Reading a minibinder interface on a DUF2490 protein

The target is a DUF2490 domain-containing protein from Pseudomonadota: MRFTIYLIFIFVIFTEFTYARPVSYPGGWTVMLKNDGNTNRMHTHFSPTHKLSLGYNLEYWHDEEFMFNSLQVNNLLKRWNEKNSQANFYLKSGIGLAYSDKFEFDGEIKLSAFTGISYDWENRSYFIKYQNRYTDAGKIYDAFMQSIIFGVAPYEGDFGDLHTWLMLKIEHKPENKENFEVTPLFRFFKNVHLFELGLNDRGKFLFNYFIRF

The starting binder is a helical minibinder of 94 residues: SAREEFLDALRELIDLLDSDDTVEDDEIFELMEELRDEYEAARKEFSGEDAERFEEQFEFVMREADMLSFGQFGVLSTLYERAEKLYRLVRRSQ

Computed backbone of the complex, before any changes:
């Protein structure tokens, strides 16, 4: 059983799919595992069209001490196709339930919502992405956040190669006392697998894994 | 003929992709739907190895169009090259 399971995973690993986006090709599934110095998150989505995906989020926020489960809709509002570059603009919205570990809220479940946008542009050598999100979970959490990521590929890869990106993430949470976080990171992707590894300016690791199928 | 209708649809796609202008996703995918319909009619005019080659090259074009969702590899220049190759293959297969 385990040997057969490994053979199936090895075969799937070598398929020709690329890294994940908020909306994928029609019929595509994406799983994202995101772990930074504060948040552990699993996001799964299905794209019935090239303009829409429906997703589920499971999040735990360590500093804020709450769990957040949500349903999410990702909308590709605009794509700019050029000969050798592409830009994308997305609207992301969701509703869900927040549960707090804090003593004053222990056992309370709050109806929650969030909305945000993301914009990215890339070619074979450079990448930039801006995103934001406003989350309202009542008394448990009510805040805005935004980030920008810059990337450079030190070499151009062909389809199926290992792709390497050198990236810098700057995150801003205006309601926090220390409201900026800077994380240099590496991104590696091959076929359906994408890994990100970084170390933020507070000494905390970032480790992300995305898979598409 | 169904072959000539397919070549007309494919030429429309090629001309769109040859522009220096930004191209809308809706325009591309609308032409891809038309091309798929014309393919289903045109493939009946091919047999044997020619039909297999036609199908293979058509699937490469469809896959490259889907790759537009992936960025880095899904850019207009790659789709253009595949569409041109398919056009030449179908035109020469008389």
């Amino acid at each position: 059983m385990r040997f057969t399971i490994y053979l199936i995973f090895i075969f799937v690993i070598f398929t020709e799919f690329t890294y994940a986006r908020p909306v994928s090709y029609p019929g595509g599934w994406t799983v994202m595992l995101k772990n930074d110095g504060n948040t552990n998150r699993m996001h799964t989505h299905f794209s019935p069209t090239h303009k829409l995906s429906l997703g589920y989020n499971l999040e735990y926020w360590h500093d804020e001490e709450f769990m957040f489960n949500s349903l999410q809709v990702n909308n590709l509002l605009k794509r700019w196709n050029e000969k050798n570059s592409q830009a994308n603009f997305y609207l992301k919205s969701g509703i869900g339930l927040a549960y707090s570990d804090k003593f004053e809220f222990d056992g309370e479940i709050k109806l929650s919502a969030f909305t945000g946008i993301s914009y990215d542009w890339e070619n074979r050598s450079y990448f930039i992405k801006y995103q934001n999100r406003y989350t309202d979970a009542g008394k448990i959490y009510d805040a805005f956040m935004q980030s920008i990521i810059f990337g450079v590929a030190p070499y151009e890869g062909d389809f199926g190669d290992l792709h390497t990106w050198l990236m810098l993430k700057i995150e801003h949470k205006p309601e926090n006392k220390e409201n900026f976080e800077v994380t240099p990171l590496f991104r590696f992707f091959k076929n359906v697998h994408l890994f990100e590894l970084g170390l933020n300016d507070r000494g905390k690791f970032l480790f992300n894994y995305f898979i598409r199928f | 003929s169904a072959r000539e209708e397919f070549l007309d649809a494919l030429r429309e796609l090629i001309d769109l992709l040859d522009s220096d202008d930004t191209v809308e996703d809706d325009e591309i995918f609308e032409l891809m739907e038309e091309l798929r319909d014309e393919y289903e009619a045109a493939r009946k005019e091919f047999s044997g190895e020619d039909a297999e080659r036609f199908e293979e090259q058509f699937e490469f074009v469809m896959r490259e169009a889907d790759m537009l969702s992936f960025g880095q590899f899904g850019v207009l220049s790659t789709l253009y090259e595949r569409a041109e190759k398919l056009y030449r293959l179908v035109r020469r297969s008389q």

The site centers on a target strand, Lys78 to Asn81, and the loop after it, Glu82 to Ser85. Other target residues at the site include Tyr25, His50, Gln86, Glu122, Arg124, Phe159 and Arg212. All structures and effects on binding here are plausible guesses from computation, not measurements.

Each mutant is compared with the parent, the best design so far. Changed residues always belong to the binder, and their contact partners to the target.

We begin with p.Leu17Ile/p.Ser69Gly/p.Leu76Ile. Leu17 grazes Lys83, Ser69 lies loosely near Tyr25 and Arg79, and Leu76 rests against Asn81, Glu82 and Lys83. The modelled interface deteriorates, and the mutant cannot be placed reliably on the target. All three replacements are poorer helix formers, which may matter, but no single change can be blamed.

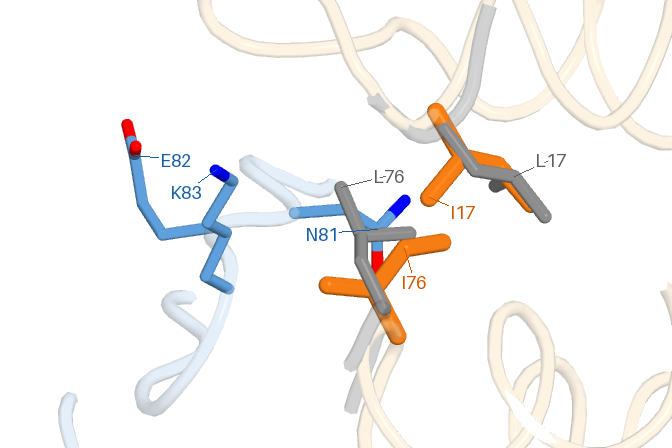
Changes p.Leu76Ile/p.Leu17Ile, laid onto the parent's pose near target Asn81, Glu82 and Lys83, with old side chains gray, new ones orange and target residues blue. Only one of the repeated predictions is pictured each time, with dashes for its possible hydrogen bonds; a bond that most other predictions lack is treated as absent in the text.

In p.Ser19Thr/p.Ser69Leu, both serines start with only faint contacts, Ser19 to Lys83 and Ser69 around Arg79. The pair is predicted to strengthen binding and becomes the parent. The binder shifts, and the backbones of its Leu68 and Leu69 now hydrogen-bond to Arg79. Thr19 stays peripheral, so the likelier cause is leucine steadying the end of the third helix.

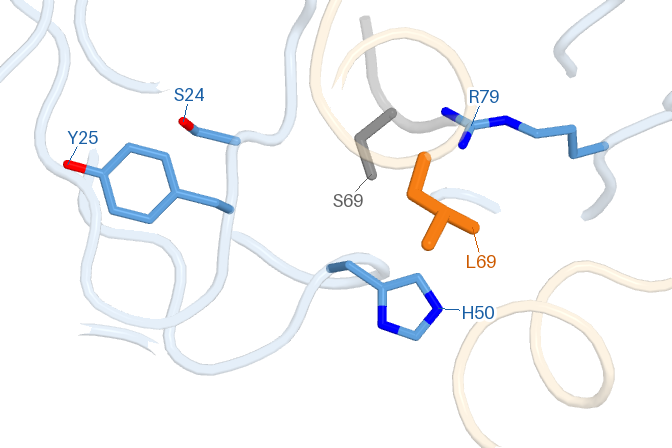
Change p.Ser69Leu with target Ser24, Tyr25, His50 and Arg79.

Next comes p.Glu24Gln/p.Glu40Gln/p.Leu76Ala. Glu24 forms a salt bridge with Lys78, Glu40 has no lasting partner, and Leu76 lies along Asn81 to Lys83, with a backbone bond to the last. Predicted binding is about the same, so the parent stays. Gln24 loses the bridge and Ala76 keeps only glancing contacts, suggesting that neither original side chain is indispensable.

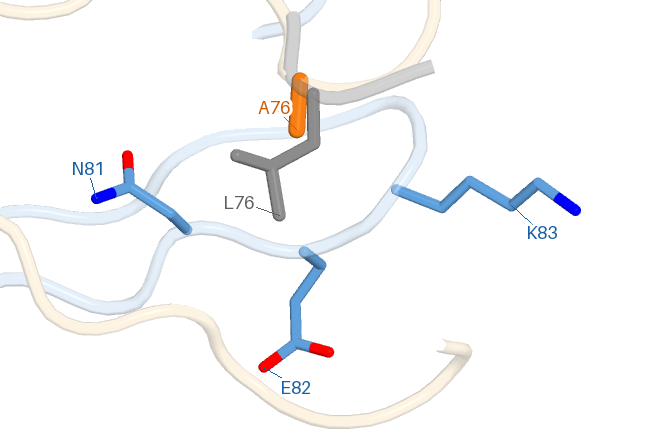
Change p.Leu76Ala with target Asn81, Glu82 and Lys83.

The mutant p.Gln72Lys/p.Phe73Tyr alters a binder loop. Gln72 hydrogen-bonds to Glu122, and Phe73 sits against residues including Trp165 and Phe189. The changes are computed to be neutral and are dropped. Lys72 pairs with Glu122 and Tyr73 hydrogen-bonds to Trp165, but the lysine also nears Arg187, whose like charge may cancel the gain.

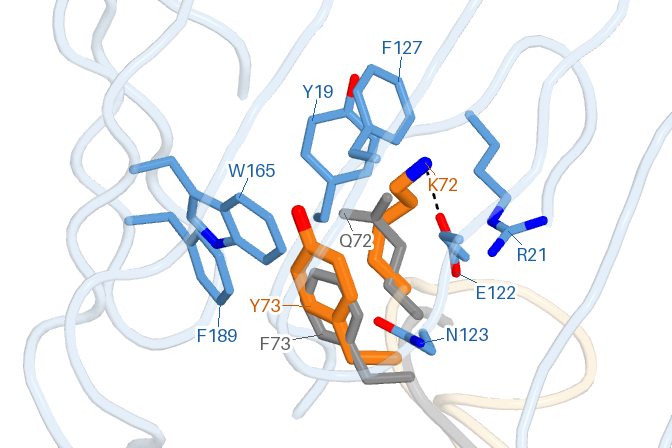
Changes p.Phe73Tyr/p.Gln72Lys with target residues including Glu122, Trp165 and Phe189.

With p.Val23Ile/p.Glu24Asp/p.Arg63Glu, the contacts at stake are Val23's backbone bonds to Asn81, Glu24's bridge to Lys78 and Arg63's packing against Phe159. The combination is predicted to weaken binding. Ile23 keeps its bonds, while Asp24 and Glu63 lose their partners. Losing the bridge was tolerated with Gln24, so that alone is an unlikely explanation.

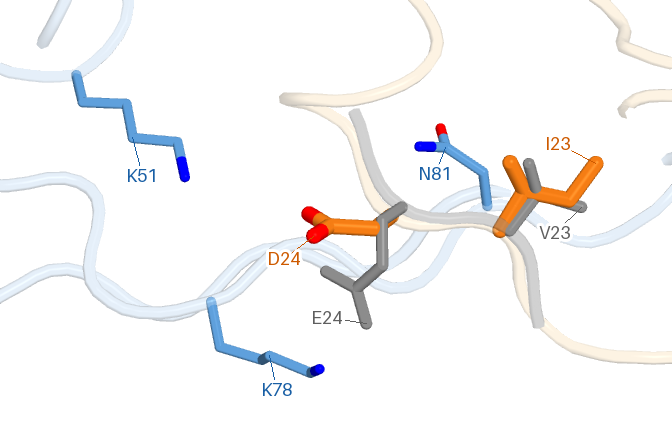
Changes p.Val23Ile/p.Glu24Asp with target Lys51, Lys78 and Asn81.

In p.Asp21Tyr/p.Met62Val/p.Arg63Glu, Asp21 and Met62 only brush Asn81 and Phe14, respectively, while Arg63 leans on Phe159. The modelled interface holds level, and the parent is kept. Tyr21 remains marginal and Val62 loses contact. This time Glu63 still reaches Phe159, so position 63 apparently needs no positive charge.

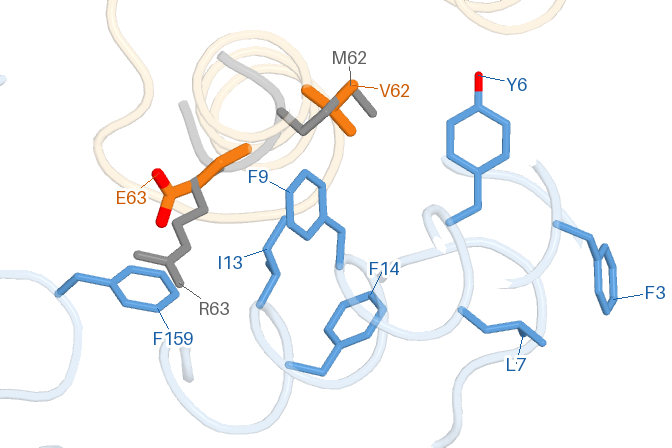
Changes p.Arg63Glu/p.Met62Val with target residues including Phe14 and Phe159.

The pair p.Asp21Gln/p.Leu68Trp replaces the aspartate near Asn81 and a leucine whose backbone bonds to Arg79 and Gln86. It is computed to be unfavorable. Gln21 stays at the margin, while Trp68 gains contacts with Asn81 but loses the Arg79 bond. Since position 21 accepted tyrosine, the bulky indole at 68 is the likelier problem.

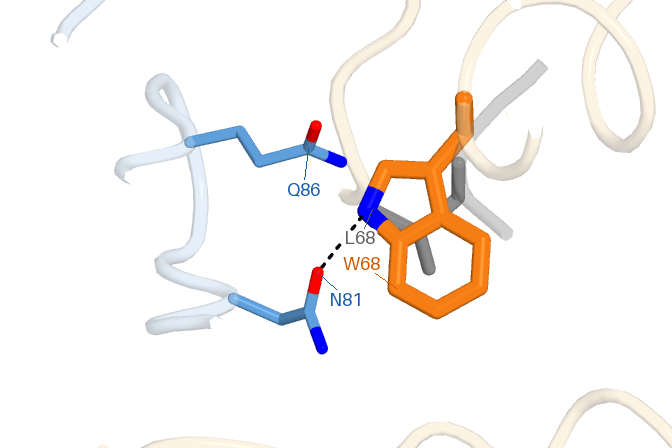
Change p.Leu68Trp with target Asn81 and Gln86.

In p.Asp26Gln/p.Leu76Gln, Asp26 starts out paired with Lys51, and Leu76 lies along Asn81 to Lys83. The modelled interface deteriorates. The binder moves, Gln26 trades the salt bridge for a hydrogen bond to His50, and Gln76 gives up the Asn81 contact and the backbone bond to Lys83. Alanine lost similar contacts without penalty, so the cause may be the missing acid at 26 or a polar group at 76.

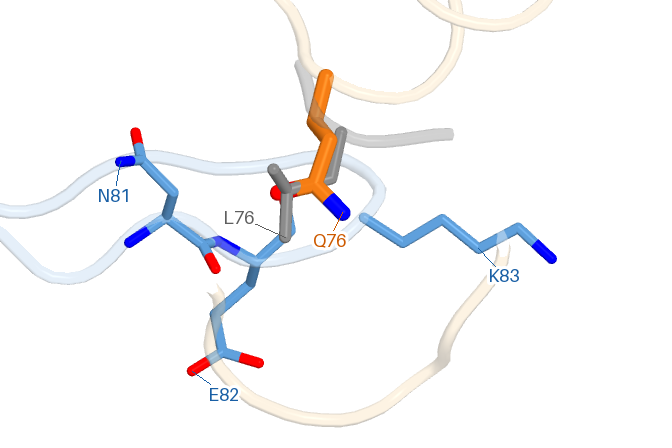
Change p.Leu76Gln with target Asn81, Glu82 and Lys83.

Now take p.Arg36Gln/p.Arg63Met/p.Met67Asn. Arg36 has no stable contact, Arg63 touches Phe159, and Met67 grazes Arg124. Predicted binding hardly moves, and the changes are set aside. Met63 packs against Val12 and Phe159, while the other two contribute little contact. Position 63 seems indifferent to charge.

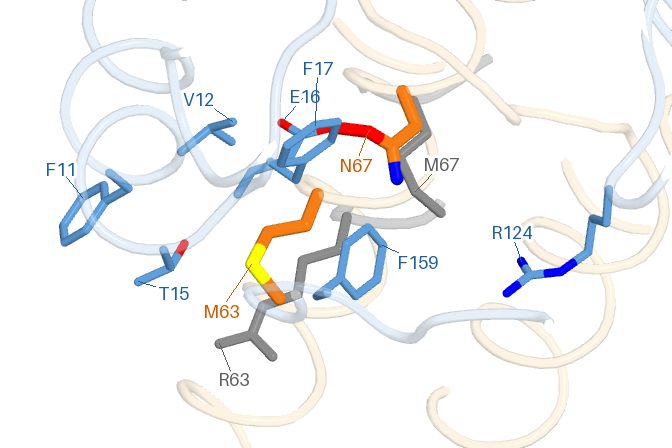
Changes p.Arg63Met/p.Met67Asn with target residues including Val12, Arg124 and Phe159.

Neither residue replaced in p.Arg36Lys/p.Phe58Tyr holds on to the target. The result is computed to be neutral, leaving the parent in place. Neither replacement finds a partner, as might be expected of conservative changes outside the contact surface.

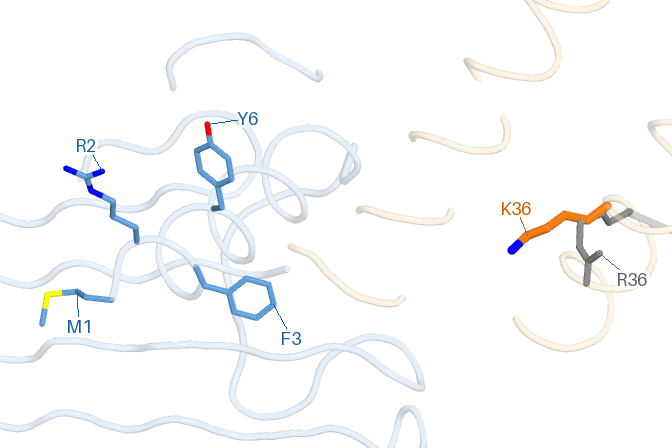
Change p.Arg36Lys with target Met1, Arg2, Phe3 and Tyr6.

In p.Thr22Leu/p.Thr78Leu/p.Tyr80Arg, Thr22 rests on Trp80 and Glu82, Thr78 just reaches Arg124, and Tyr80 has no regular partner. The modelled interface improves, and all three changes pass into the parent. Leu22 keeps the same neighbors, Leu78 now packs against Arg124, and Arg80 remains free. The leucines probably cover the tryptophan ring and the arginine's aliphatic stem better, although their effects are not separated.

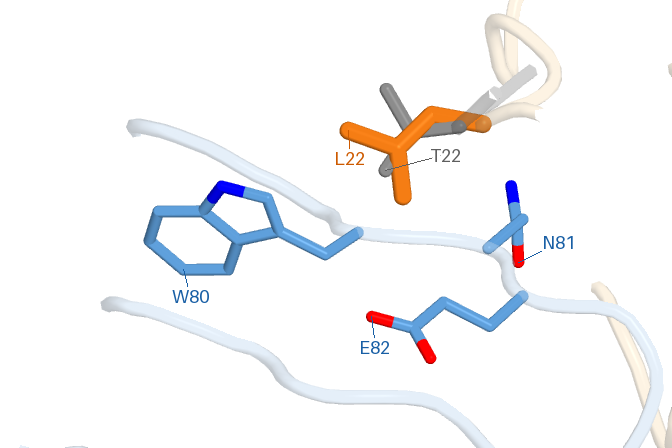
Change p.Thr22Leu with target Trp80, Asn81 and Glu82.

The mutant p.Phe29Tyr/p.Phe70Tyr adds hydroxyls to two rings. Both touch Pro26 and His50, and Phe70 also meets Phe17, Ser24 and Tyr25. Predicted binding is essentially unchanged, so the parent stands. Both tyrosines keep His50 but shed other contacts, and their hydroxyls appear to find nothing to bond with.

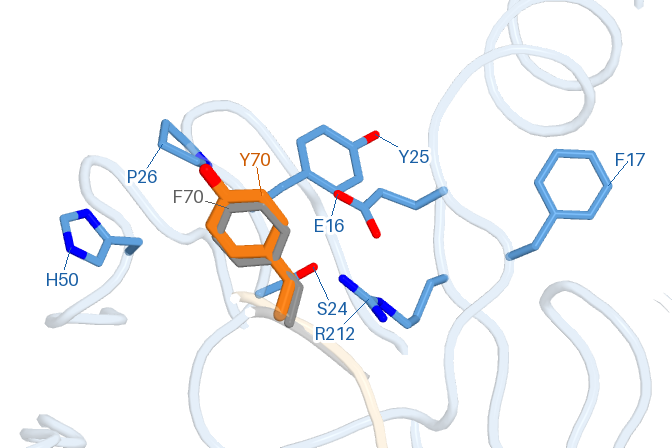
Change p.Phe70Tyr with target residues including Tyr25, Pro26 and His50.

In p.Asp26Pro/p.Leu68Met/p.Leu78Met, Asp26 initially engages His50 and Lys51, Leu68's backbone bonds to Gln86, and Leu78 lies against Arg124. This set is predicted to weaken binding. The methionines preserve their contacts, but Pro26 loses both partners, and neighboring binder Asp25 stops packing against Arg79. Proline, with no polar side chain or backbone NH, is the likeliest cause.

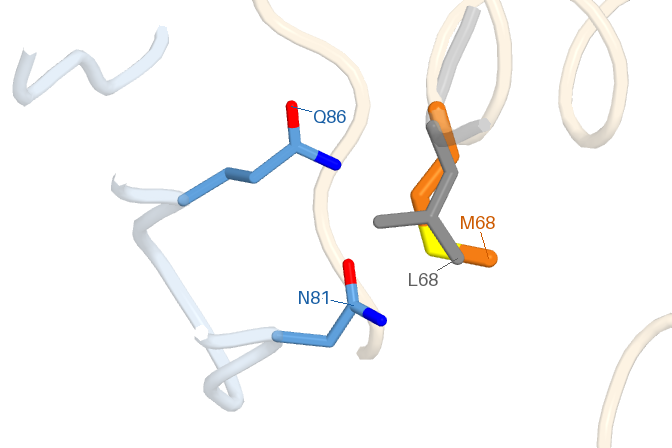
Change p.Leu68Met with target Asn81 and Gln86.

Three rings are replaced in p.Phe29Ile/p.Phe70Glu/p.Phe73Gly. Phe29 and Phe70 share the patch around Pro26 and His50, while Phe73 touches Trp165 and Phe189 and bonds to Glu122 through its backbone. The changes are computed to be favorable, giving a new parent. The binder resettles: Ile29 keeps His50, Glu70 forms a salt bridge with Arg212, and Gly73 lies lightly beside Gln86. The new charge pair and a more flexible loop may outweigh the lost aromatic packing and the lost bridge from binder Asp26 to Lys51.

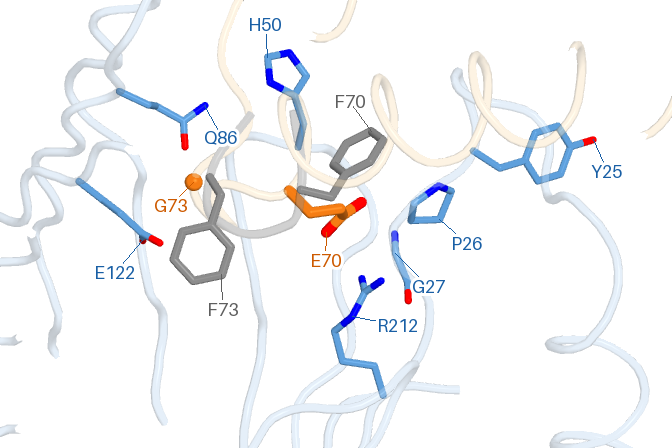
Changes p.Phe70Glu/p.Phe73Gly with target residues including His50, Gln86, Glu122 and Arg212.

For p.Leu68Ile/p.Arg82Glu, Leu68 now touches Asn81 and bonds to Gln86, while Arg82 skims Asp158 and Phe159. The modelled interface improves, and both changes are kept. Ile68's backbone bonds to Arg79 as well as Gln86, whereas Glu82 of the binder has no steady partner. The added bond may help, as may extra negative charge facing a site rich in lysine and arginine.

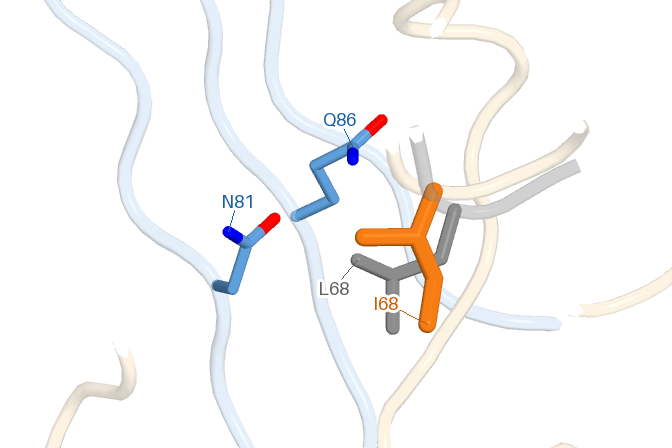
Change p.Leu68Ile with target Asn81 and Gln86.

In p.Asp37Ala/p.Ile68Leu/p.Leu79Val, only Ile68 has regular contacts, its bonds to Arg79 and Gln86. The mutant is predicted to weaken binding. Leu68 retains both bonds, though binder Gly73 loses its backbone bond to Gln86. The contacts explain little here, and effects on the binder's own fold are possible.

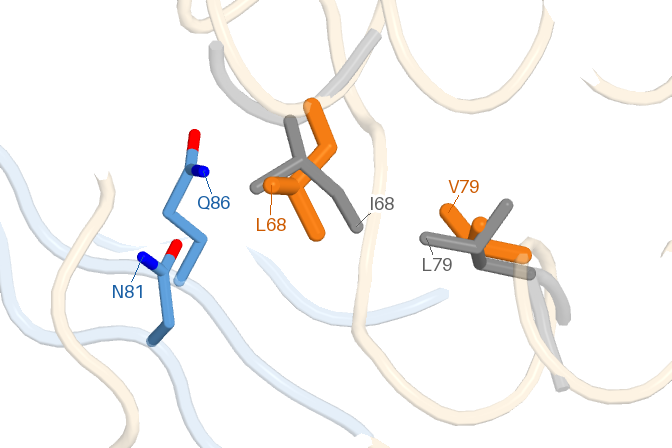
Changes p.Ile68Leu/p.Leu79Val with target Asn81 and Gln86.

The best design is therefore the parent established by p.Leu68Ile/p.Arg82Glu. It carries ten changes, has a confidently modelled interface, and is computed to be far better than the start.

Its sequence is: SAREEFLDALRELIDLLDTDDLVEDDEIIELMEELRDEYEAARKEFSGEDAERFEEQFEFVMREADMILEGQGGVLSLLREEAEKLYRLVRRSQ

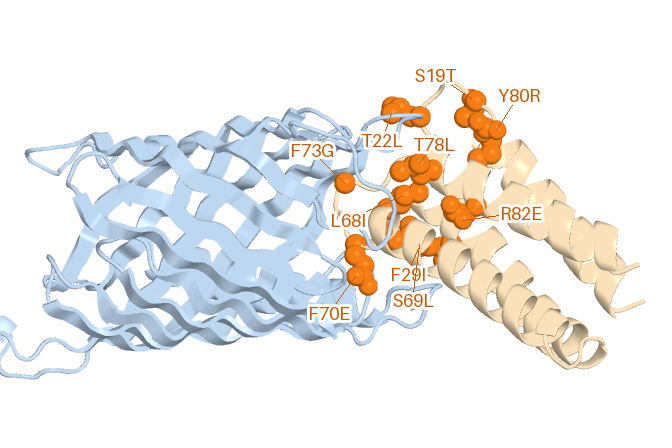
The final complex, with the target pale blue, the binder pale orange and side chains that differ from the start as orange spheres.

The predictions favor a binder that grips the target's Arg79 to Gln86 stretch through backbone hydrogen bonds, made by binder positions 23, 68, 69, 73, 76 and 77. Aliphatic side chains suit the supporting positions: leucine at 22 against Trp80, at 78 against Arg124 and at 69 and 76, with isoleucine at 68 and at 29 against His50. Binder acids meet the target's basic residues, Asp20 with Lys83, Glu24 with Lys78, Asp25 with Arg79 and Glu70 with Arg212, although the Glu24 bridge seems dispensable. Position 63 is permissive, and aromatic rings at 29, 70 and 73 appear unnecessary.

The predictions argue against tryptophan at 68, replacing Asp26 with glutamine or proline, and poor helix formers such as glycine at 69. Because every mutant combines changes, these preferences for individual positions remain inferences.